# Shaping an antibody interface against zebrafish SUMO1

## The starting design and its site

The starting design was an antibody Fv that sat across several strands and the adjoining acidic loops of small ubiquitin-related modifier 1 (SUMO1) from Danio rerio. All structures and binding outcomes described here were computed, and none was measured.

Target sequence: MSDTETKPSSDGGEKKDGEYIKLKVIGQDNSEIHFKVKMTTHLKKLKESYSQRQGVPVNSLRFLFEGQRITDNLTPKELGMEDEDVIEVYQEQTGG

Starting design: VH: EVQLVQSGAEVKKPGESLKISCKGSGYTYTHYYMGWVRQMPGKGLEWMGIIRLDSGKTRYSPSFQGQVTISADKSISTAYLQWSSLKASDTAMYYCARTTSGLLTGIHFLYWGQGTLVTVSS VL: QSVLTQPPSVSGAPGQRVTISCTGSSSYIGPGTSVHWYQQLPGTAPKLLIYGNNNRPSGVPDRFSGSKSGTSASLAITGLQSEDEADYYCQSYEVISRRLVFGGGTKLTVL

Computed backbone of the complex, before any changes:
Amino acid sequence: MSDTETKPSSDGGEKKDGEYIKLKVIGQDNSEIHFKVKMTTHLKKLKESYSQRQGVPVNSLRFLFEGQRITDNLTPKELGMEDEDVIEVYQEQTGG
Amino acid sequence: EVQLVQSGAEVKKPGESLKISCKGSGYTYTHYYMGWVRQMPGKGLEWMGIIRLDSGKTRYSPSFQGQVTISADKSISTAYLQWSSLKASDTAMYYCARTTSGLLTGIHFLYWGQGTLVTVSS
Amino acid sequence: QSVLTQPPSVSGAPGQRVTISCTGSSSYIGPGTSVHWYQQLPGTAPKLLIYGNNNRPSGVPDRFSGSKSGTSASLAITGLQSEDEADYYCQSYEVISRRLVFGGGTKLTVL
């Protein structure tokens, strides 16, 4: 089961570790999908959920936060993410 | 075209407060970071902090944490830098600068304001 | 004291090639990092010259180039012109600590 949500949320401020934040995932077509994730949850599920919505394999995409590739076991807390932060998604270059 | 217009030069005395501004135009999206950069006379560039314009969230350089306040009013696309009590050592040029929309290659500043000269002397 | 070290000055004659180095710890310049370069002409605001190690923004001539190897980045300027006389700064950002740093700057003199 996924512990992330994709629907919009109107909840207000953020608290520390046990709280959810909203992350904006922006594709190369400027489409935006929003996820609510806990600060301590691995971002693997977000990556998988986004890929499923786009209809492509997760390994065909790369996910970046402030220029850093998001690997499956990174958490929003480890990356210093905050509410409304942006994840950029690009096509993976595999053998050219 | 994107423009960043800063408030005019300031001449102040030690102990006075000050708030300078940086107004952006030529864009409608607020998912950018606005940074403040100090340049003391004859010296190099020093990053002071950044603010995300849509949320108002800030990150300060350790050297400036507690020394200044960075804020924004997203309704008028304006970021601010303020001091509660100026020192003579605050005499410098202050630039605002905005990031690009894509961060694939890391945080860097594509657009710069013209600078605000702040002179603090008794 | 800057985390990124640049030579304080470099010089060259018109038409020549110069390089400006930027060195630092692996967290700022090593693999997986991005180094950016700015030009500051006298009396003006800085201008982005190179981003992401080796990319030029629109309007920057191809005689400006950037590279990175090990813990050192380099800005190269070929075909030196008098209008290149300026201060040049490297910049990096460490994502996990969220610290943005500029190098100490390099004054380029065209002879």
């Amino acid at each position: 089961m996924s512990d992330t949500e994709t629907k919009p949320s109107s909840d207000g401020g953020e608290k520390k570790d046990g709280e959810y934040i909203k992350l904006k995932v922006i594709g190369q077509d400027n489409s935006e999908i929003h996820f609510k994730v806990k600060m301590t949850t691995h971002l693997k599920k977000l990556k998988e959920s986004y890929s499923q919505r786009q209809g492509v394999p997760v390994n065909s995409l790369r996910f970046l936060f402030e220029g850093q590739r998001i690997t499956d076991n990174l958490t929003p807390k480890e990356l210093g993410m905050e509410d409304e932060d942006v994840i950029e998604v690009y096509q993976e270059q595999t053998g050219g | 075209e994107v423009q960043l217009v800063q408030s005019g030069a300031e001449v102040k005395k030690p102990g006075e407060s000050l708030k300078i501004s940086c107004k952006g135009s030529g864009y409608t999206y607020t998912h950018y970071y606005m940074g403040w950069v100090r340049q003391m006379p004859g010296k190099g560039l020093e990053w002071m902090g950044i603010i995300r314009l849509d949320s108002g969230k800030t990150r300060y350089s350790p050297s400036f944490q507690g020394q200044v306040t960075i804020s924004a009013d997203k309704s008028i696309s304006t970021a601010y830098l303020q001091w509660s009590s100026l020192k003579a050592s605050d005499t410098a040029m202050y630039y605002c600068a905005r990031t690009t929309s894509g961060l694939l290659t890391g945080i860097h500043f594509l657009y710069w304001g013209q600078g605000t000269l702040v002179t603090v002397s008794s | 004291q800057s985390v990124l070290t640049q030579p304080p000055s470099v010089s060259g004659a018109p038409g020549q090639r110069v390089t400006i180095s930027c060195t630092g710890s692996s967290s700022y310049i090593g693999p997986g990092t991005s180094v950016h370069w700015y030009q500051q002409l006298p009396g003006t605001a800085p201008k982005l010259l190179i981003y992401g190690n080796n990319n030029r923004p629109s309007g920057v001539p191809d005689r400006f180039s950037g590279s990175k190897s090990g813990t050192s980045a380099s800005l190269a300027i070929t075909g030196l012109q008098s209008e290149d006389e300026a201060d040049y700064y490297c910049q990096s950002y460490e994502v996990i600590s969220r610290r943005l740093v500029f190098g100490g700057g390099t004054k380029l003199t065209v002879l």

Residues are numbered sequentially along each chain, without an antibody numbering scheme. Binder residues are marked VH or VL, and unmarked residues belong to the target.

Target Glu66 lay at the center of the interface, hydrogen bonded to VH Tyr33 and VL Tyr93 and flanked by VH Leu103 and VH Ile107. On the target's strands, VH Leu104 rested against Leu64 and Tyr90, VH Arg52 lay on Val86, and the backbone of VH Leu103 hydrogen bonded to Glu88. In the target's loops, VL Val95 met Gln68, while VL Arg98 formed a salt bridge with Glu82 and a hydrogen bond to the Gly80 backbone.

Each mutant was made from the best design so far, called the baseline, and compared with it.

## The heavy-chain loops around target Glu66 and Val86

The first mutant, VH Tyr33Phe + Arg52Val, removed the hydroxyl that bonded to Glu66 and shortened the side chain lying on Val86. The prediction was that it might well bind less tightly than the baseline, and it was discarded. No reliable pose emerged. The missing hydrogen bond is a plausible cause, but the two substitutions could not be separated.

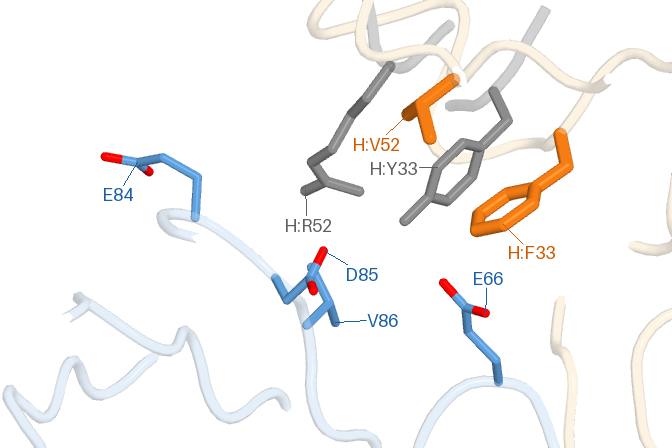
VH Tyr33Phe + Arg52Val near target Glu66 and Val86, with old side chains gray, new ones orange and target residues blue. Here and below, any dashes link polar atoms that lie close in one sampled model; a bond that most other predictions lack is treated as absent in the text.

VH Lys57Arg + Ser101Glu changed a lysine that grazed Glu82 and Asp83 and a serine that grazed Glu88. Introducing the pair kept the predicted affinity about the same, so the baseline stood. VH Arg57 lay against Glu82 and Glu84 and formed salt bridges with Glu82 and Asp85, while VH Glu101 found no lasting partner. A new negative charge near this acidic surface may have offset the added bridges.

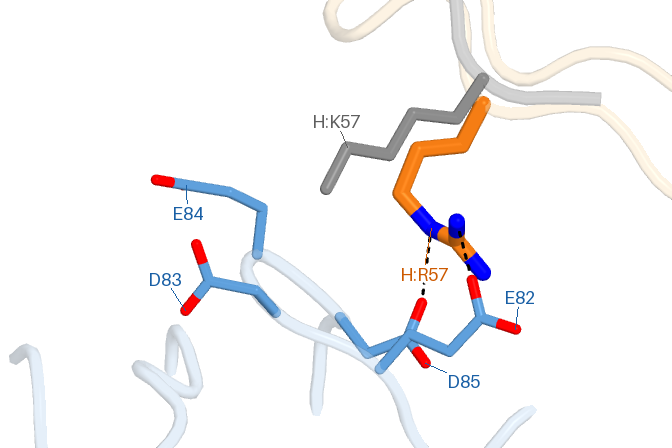
VH Lys57Arg beside target Glu82, Glu84 and Asp85, with the old binder laid onto the new pose.

VH His31Lys replaced a CDR-H1 residue that had no stable contact with the target. The substitution was predicted to leave binding essentially unchanged and was not kept. The lysine only brushed Ile26 and Asn30, and VL Arg98 settled against Gly80. With no acidic partner, the added charge probably had little to contribute.

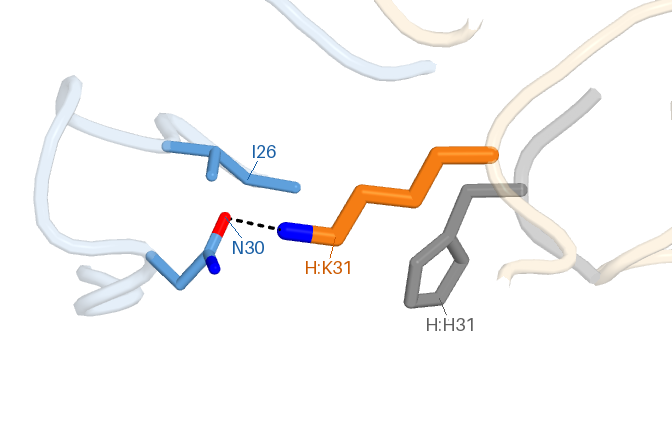
VH His31Lys near target Ile26 and Asn30, with the old binder laid onto the new pose.

VH Ile107Lys put a positive charge where isoleucine had packed against Glu66. Taken alone, it gave a mutant expected to bind less tightly than the baseline, which was retained. The complex could not be modelled with confidence. Although lysine seems a natural partner for glutamate, Glu66 already had hydrogen-bond donors, and burying a charge beside them may have cost more than it returned.

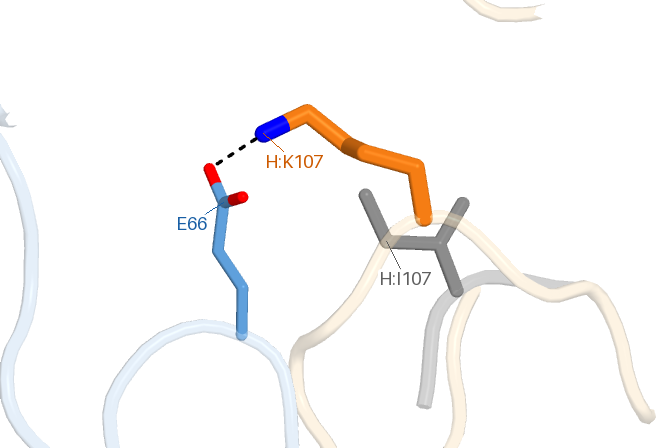
VH Ile107Lys beside target Glu66.

VH Arg52Tyr + Gly102Leu replaced the arginine on Val86 and a glycine lightly touching Glu88. Introducing them lowered the predicted affinity, and neither was kept. There was no dependable pose to explain the loss, although the mutant did give up a positive charge and add hydrophobic bulk opposite an acidic surface.

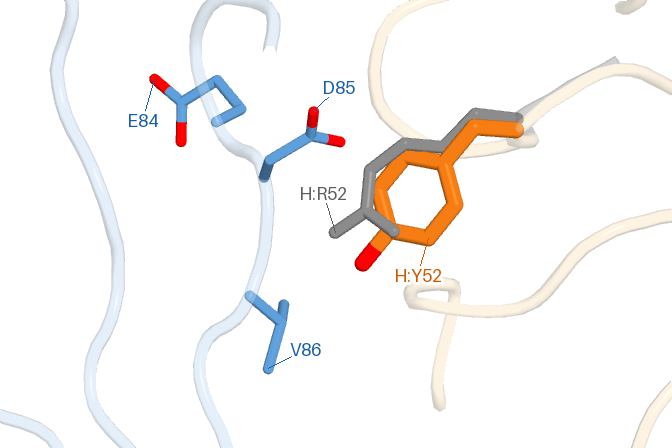
VH Arg52Tyr near target Glu84, Asp85 and Val86, with the mutant laid onto the earlier design's pose.

## CDR-H3 and its neighboring loops

VH Ser55Thr + Leu104Tyr altered a serine with no steady contact and the leucine resting on Leu64 and Tyr90. The pair was predicted to strengthen binding and became the new baseline. VH Tyr104 packed against Tyr90, and VH Thr55 just reached Glu84. Elsewhere, VH Arg52 gained a salt bridge to Asp85 while approaching the like charge of Lys24, and VL Arg98 lost its bridge to Glu82. Contact between two aromatic rings may have helped, but neither substitution was tested alone.

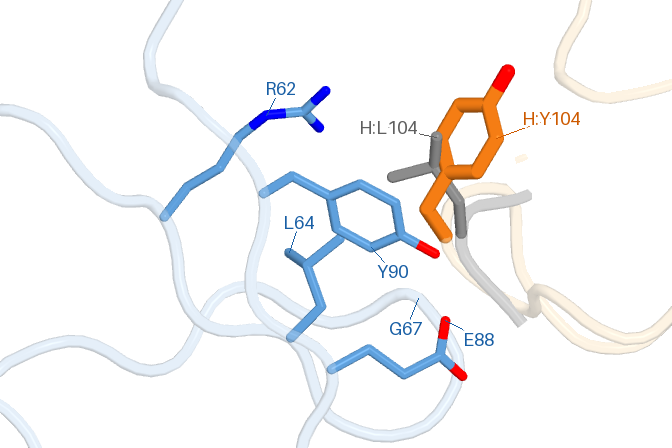
VH Leu104Tyr among target Arg62, Leu64 and Tyr90.

VH Gly106Ile + VL Ile96Val changed two residues in faint contact, the glycine with Glu66 and Gly67 and the isoleucine with Gln68, Glu78 and Leu79. The modelling suggested that this mutant might well bind far less tightly than the baseline, and it was dropped. It yielded no trustworthy pose. Glycine permits tight turns and close approaches, so a branched replacement may have distorted CDR-H3, though the VL substitution could have contributed.

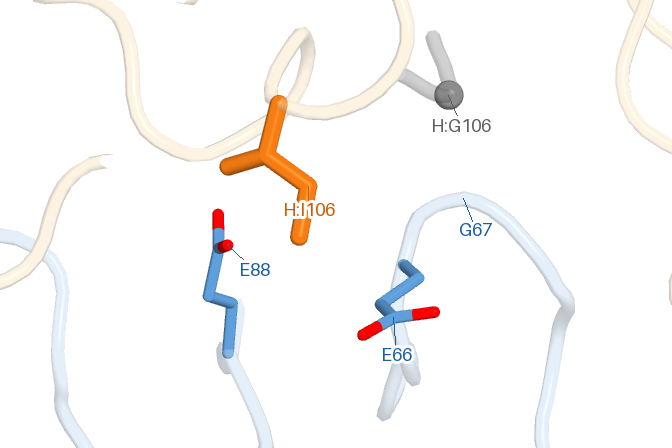
VH Gly106Ile near target Glu66, Gly67 and Glu88, with the mutant laid onto the earlier design's pose.

## CDR-H2 and the target's acidic loops

VH Arg52Ile + Asp54Gln removed two charges near Lys24. The arginine had bridged to Asp85 and bonded to the Glu84 backbone, whereas the aspartate had only skimmed Lys24. Introducing the pair lowered the computed affinity, leaving the baseline in place. The pose shifted, with VH Ile52 on Val86 and VH Gln54 grazing Asn30. Among other changes, VH Lys57 took over the bridge to Asp85, but VH Leu103 lost a backbone hydrogen bond to Gly67 and VL Val95 left Glu66. The new contacts apparently did not repay those lost.

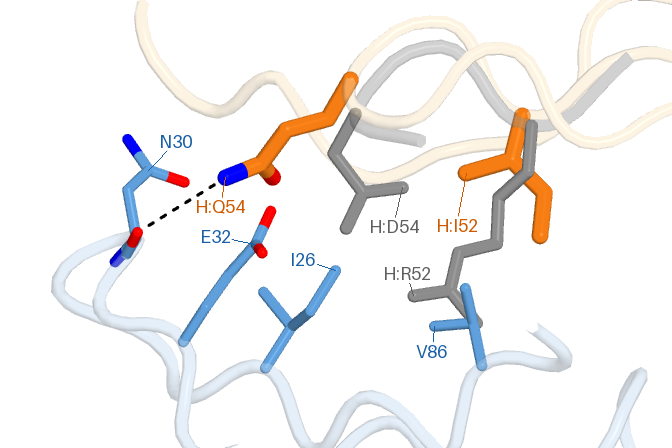
VH Arg52Ile + Asp54Gln near target Asn30 and Val86, with the old binder laid onto the new pose.

VH Arg59Val replaced an arginine that formed a salt bridge with Glu66 in the baseline. It was predicted to weaken binding and was not carried forward. No confident placement of the binder was found. Since valine is short and uncharged, the simplest inference is that Glu66 had lost a useful counter-charge.

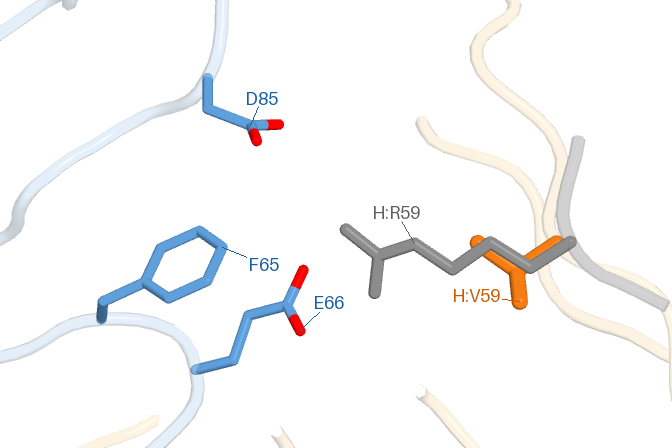
VH Arg59Val near target Phe65, Glu66 and Asp85.

VH Lys57Arg + Thr105Tyr changed a lysine bonded to the Asp83 backbone and a threonine with no persistent contact. This mutant was expected to bind far more tightly than the baseline, and it took that role. VH Arg57 kept the backbone bond, lay along Glu82, and bridged to both Glu82 and Asp85. VH Tyr105 made no steady contact, although its neighbor VH Tyr104 now packed against Leu64.

Arginine's broad guanidinium group suits a cluster of carboxylates. Yet the same substitution had brought no predicted gain alongside VH Ser101Glu. That glutamate may have masked a benefit, or VH Tyr105 may have helped here by shaping CDR-H3, so the credit belongs to the pair.

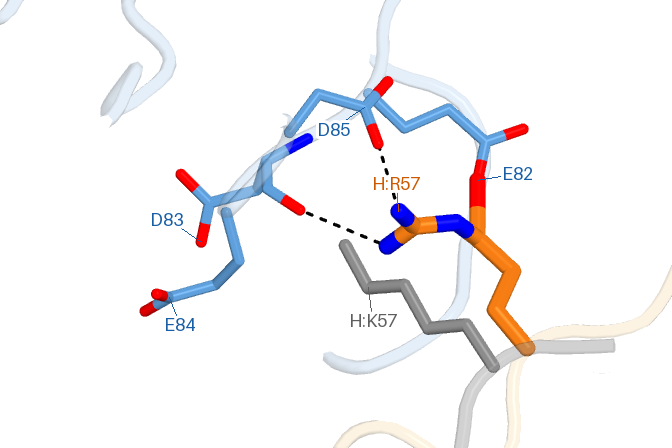
VH Lys57Arg beside target Glu82, Asp83 and Asp85.

## The surface from target Glu66 to Tyr90

VH Gly102Ser added a small polar side chain where glycine had grazed Glu88. Introducing it left the modelled affinity about level, and the glycine was retained. The serine hydrogen bonded to Glu88 and Tyr90, while VH His31 lost a contact it had acquired with Val86. The new bonds may merely have balanced that loss and the cost of displacing water.

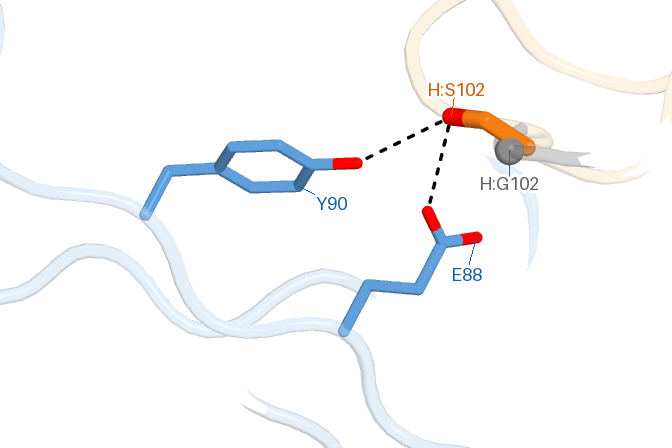
VH Gly102Ser beside target Glu88 and Tyr90.

VH Tyr33Gly + Tyr104Phe altered two tyrosines, the first bonded to Glu66 and the second lying against Arg62, Leu64 and Tyr90. The pair was predicted to weaken binding greatly and was rejected. VH Phe104 preserved the packing, but VH Gly33 made no stable contact, and VL Arg98 formed a bridge to Glu66. The contacts point toward VH position 33, without excluding a role for the hydroxyl of VH Tyr104.

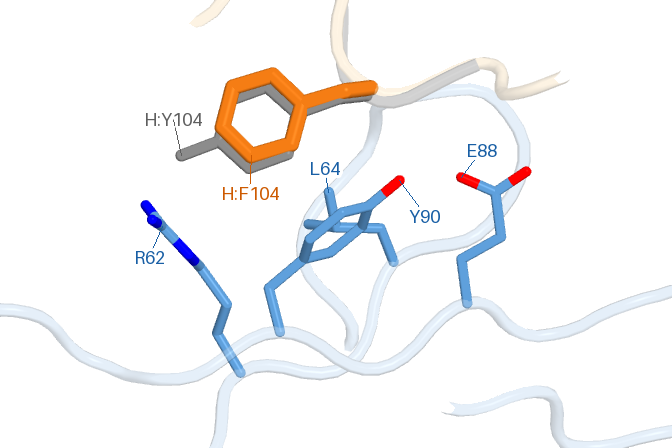
VH Tyr104Phe among target Arg62, Leu64 and Tyr90.

VH Tyr33Ala changed only the tyrosine bonded to Glu66. Taken alone, the substitution was computed to give looser binding, so the baseline stayed. Alanine had no steady hold on the target, VH His31 came away from Val86, and VH Arg52 lost both its bond to the Glu84 backbone and its proximity to Lys24. The tyrosine therefore seemed to support neighboring contacts as well as making its own.

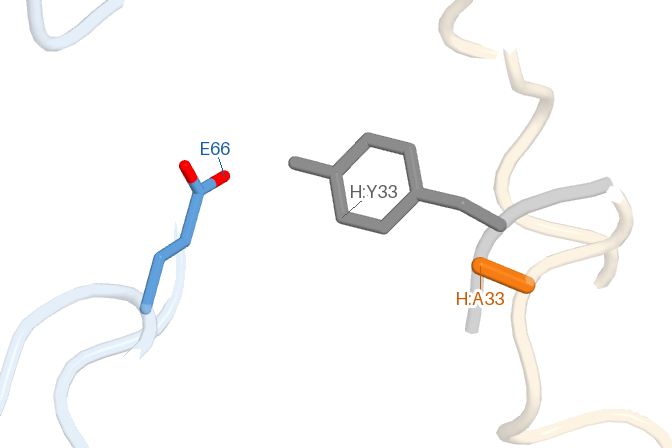
VH Tyr33Ala beside target Glu66.

VH Gly102Arg placed a long, charged side chain at the glycine that lightly touched Glu88. Introducing it raised the predicted affinity, and the mutant became the baseline. The arginine lay against Glu88, formed a salt bridge with it, and hydrogen bonded to Asn30, Tyr90 and the Gly27 backbone. Serine had also bonded to Glu88 and Tyr90, so the advantage probably came from charge and from the reach to a neighboring strand.

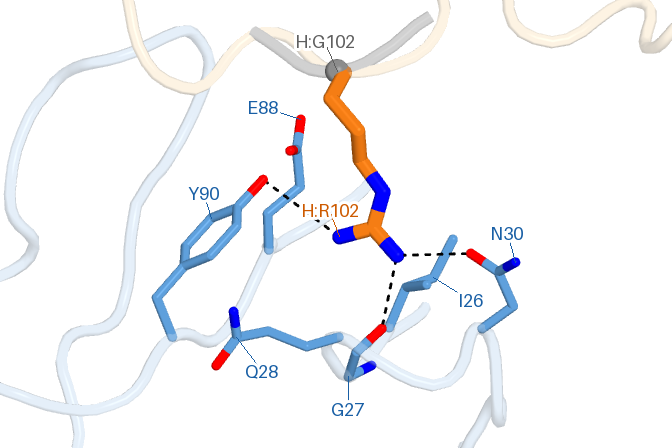
VH Gly102Arg among target Gly27, Asn30, Glu88 and Tyr90.

VH Arg102His + Leu103Gln replaced that arginine and the adjacent leucine, which packed against Glu66 and bonded through its backbone to Gly67 and Glu88. The pair was predicted to weaken binding sharply and was set aside. VH Gln103 kept the leucine's contacts, whereas VH His102 only brushed Glu88 and Tyr90. Histidine is shorter and mostly uncharged, making loss of the arginine's network the likelier cause, though a polar residue at VH position 103 may also have been costly.

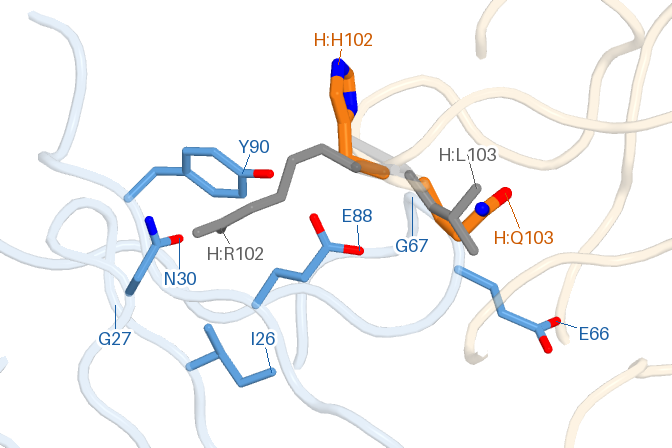
VH Arg102His + Leu103Gln near target Asn30, Glu66, Glu88 and Tyr90.

## The target loops bearing Glu82 and Glu66

VH Arg52Gly + Arg57Ala removed the side chains that bridged to Asp85 and Glu82 and bonded to the backbones of Glu84 and Asp83. By prediction, the mutant might well bind less tightly than the baseline, and both arginines were retained. Neither small residue held a contact, and VH Arg102 lost its bond to Tyr90. VL Arg98 gained packing on Phe65 and bridges to Glu66 and Asp85, which apparently could not make up for the lost grip of CDR-H2.

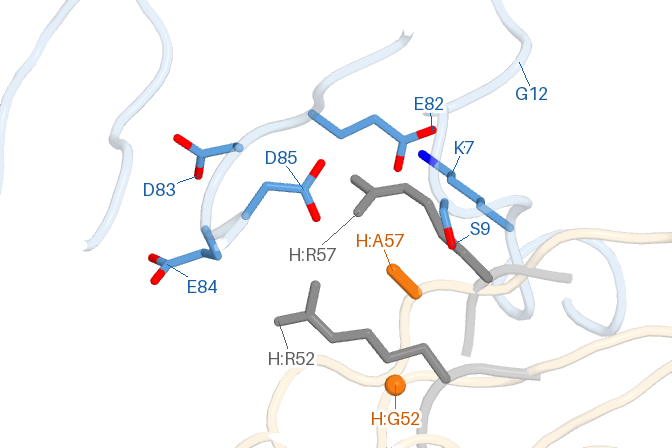
VH Arg52Gly + Arg57Ala with target Glu82, Asp83, Glu84 and Asp85.

VH Ile107Leu exchanged an isoleucine, by then only grazing Glu66, for its isomer. Introducing it kept the expected affinity about the same, and the baseline was unchanged. The leucine made no lasting contact. Together with the earlier lysine result, this suggests that nonpolar character mattered more here than exact shape.

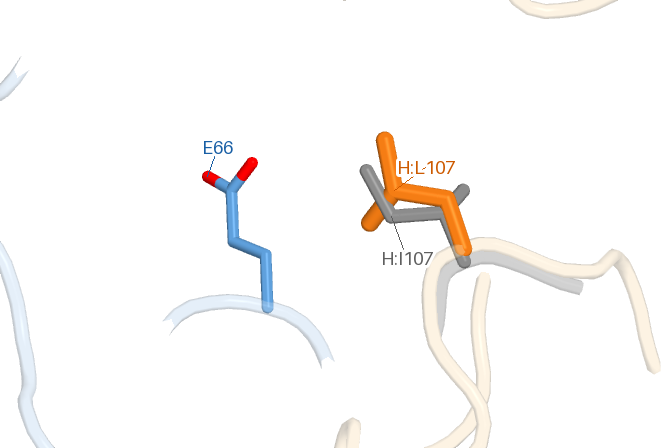
VH Ile107Leu beside target Glu66.

## The whole interface

The best design carried VH Ser55Thr + Lys57Arg + Gly102Arg + Leu104Tyr + Thr105Tyr, with VL unchanged. It was predicted to bind far better than the starting design, and its interface was modelled with confidence.

Final design: VH: EVQLVQSGAEVKKPGESLKISCKGSGYTYTHYYMGWVRQMPGKGLEWMGIIRLDTGRTRYSPSFQGQVTISADKSISTAYLQWSSLKASDTAMYYCARTTSRLYYGIHFLYWGQGTLVTVSS VL: QSVLTQPPSVSGAPGQRVTISCTGSSSYIGPGTSVHWYQQLPGTAPKLLIYGNNNRPSGVPDRFSGSKSGTSASLAITGLQSEDEADYYCQSYEVISRRLVFGGGTKLTVL

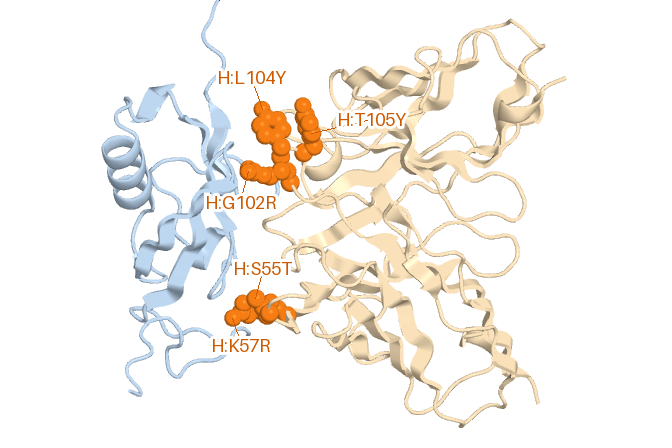
The whole final complex, with the target pale blue, the binder pale orange and the side chains that differ from the start as orange spheres.

Against this target, the predictions favored long, positive side chains placed opposite particular carboxylates: VH Arg59 at Glu66, VH Arg102 at Glu88, VH Arg57 at Glu82 and VH Arg52 at Asp85. Single substitutions supported the first two, while the evidence for the others came from pairs.

Around Glu66, the favored arrangement had hydrogen-bonding tyrosines at VH 33 and VL 93, with nonpolar packing from VH Leu103 and VL Val95, although these VL positions were never varied. On the strands it had an aromatic ring, VH Tyr104, lying against Arg62, Leu64 and Tyr90 and hydrogen bonding to Arg62. VH Thr55 and VH Tyr105 arrived in favorable pairs, but their own contributions remained unknown.

The predictions argued against shrinking VH Tyr33, removing the interface arginines or putting lysine at VH 107, and, less certainly, against adding bulk at VH Gly106. A positive charge without an acidic partner, or a small side chain offering only hydrogen bonds, brought no predicted gain.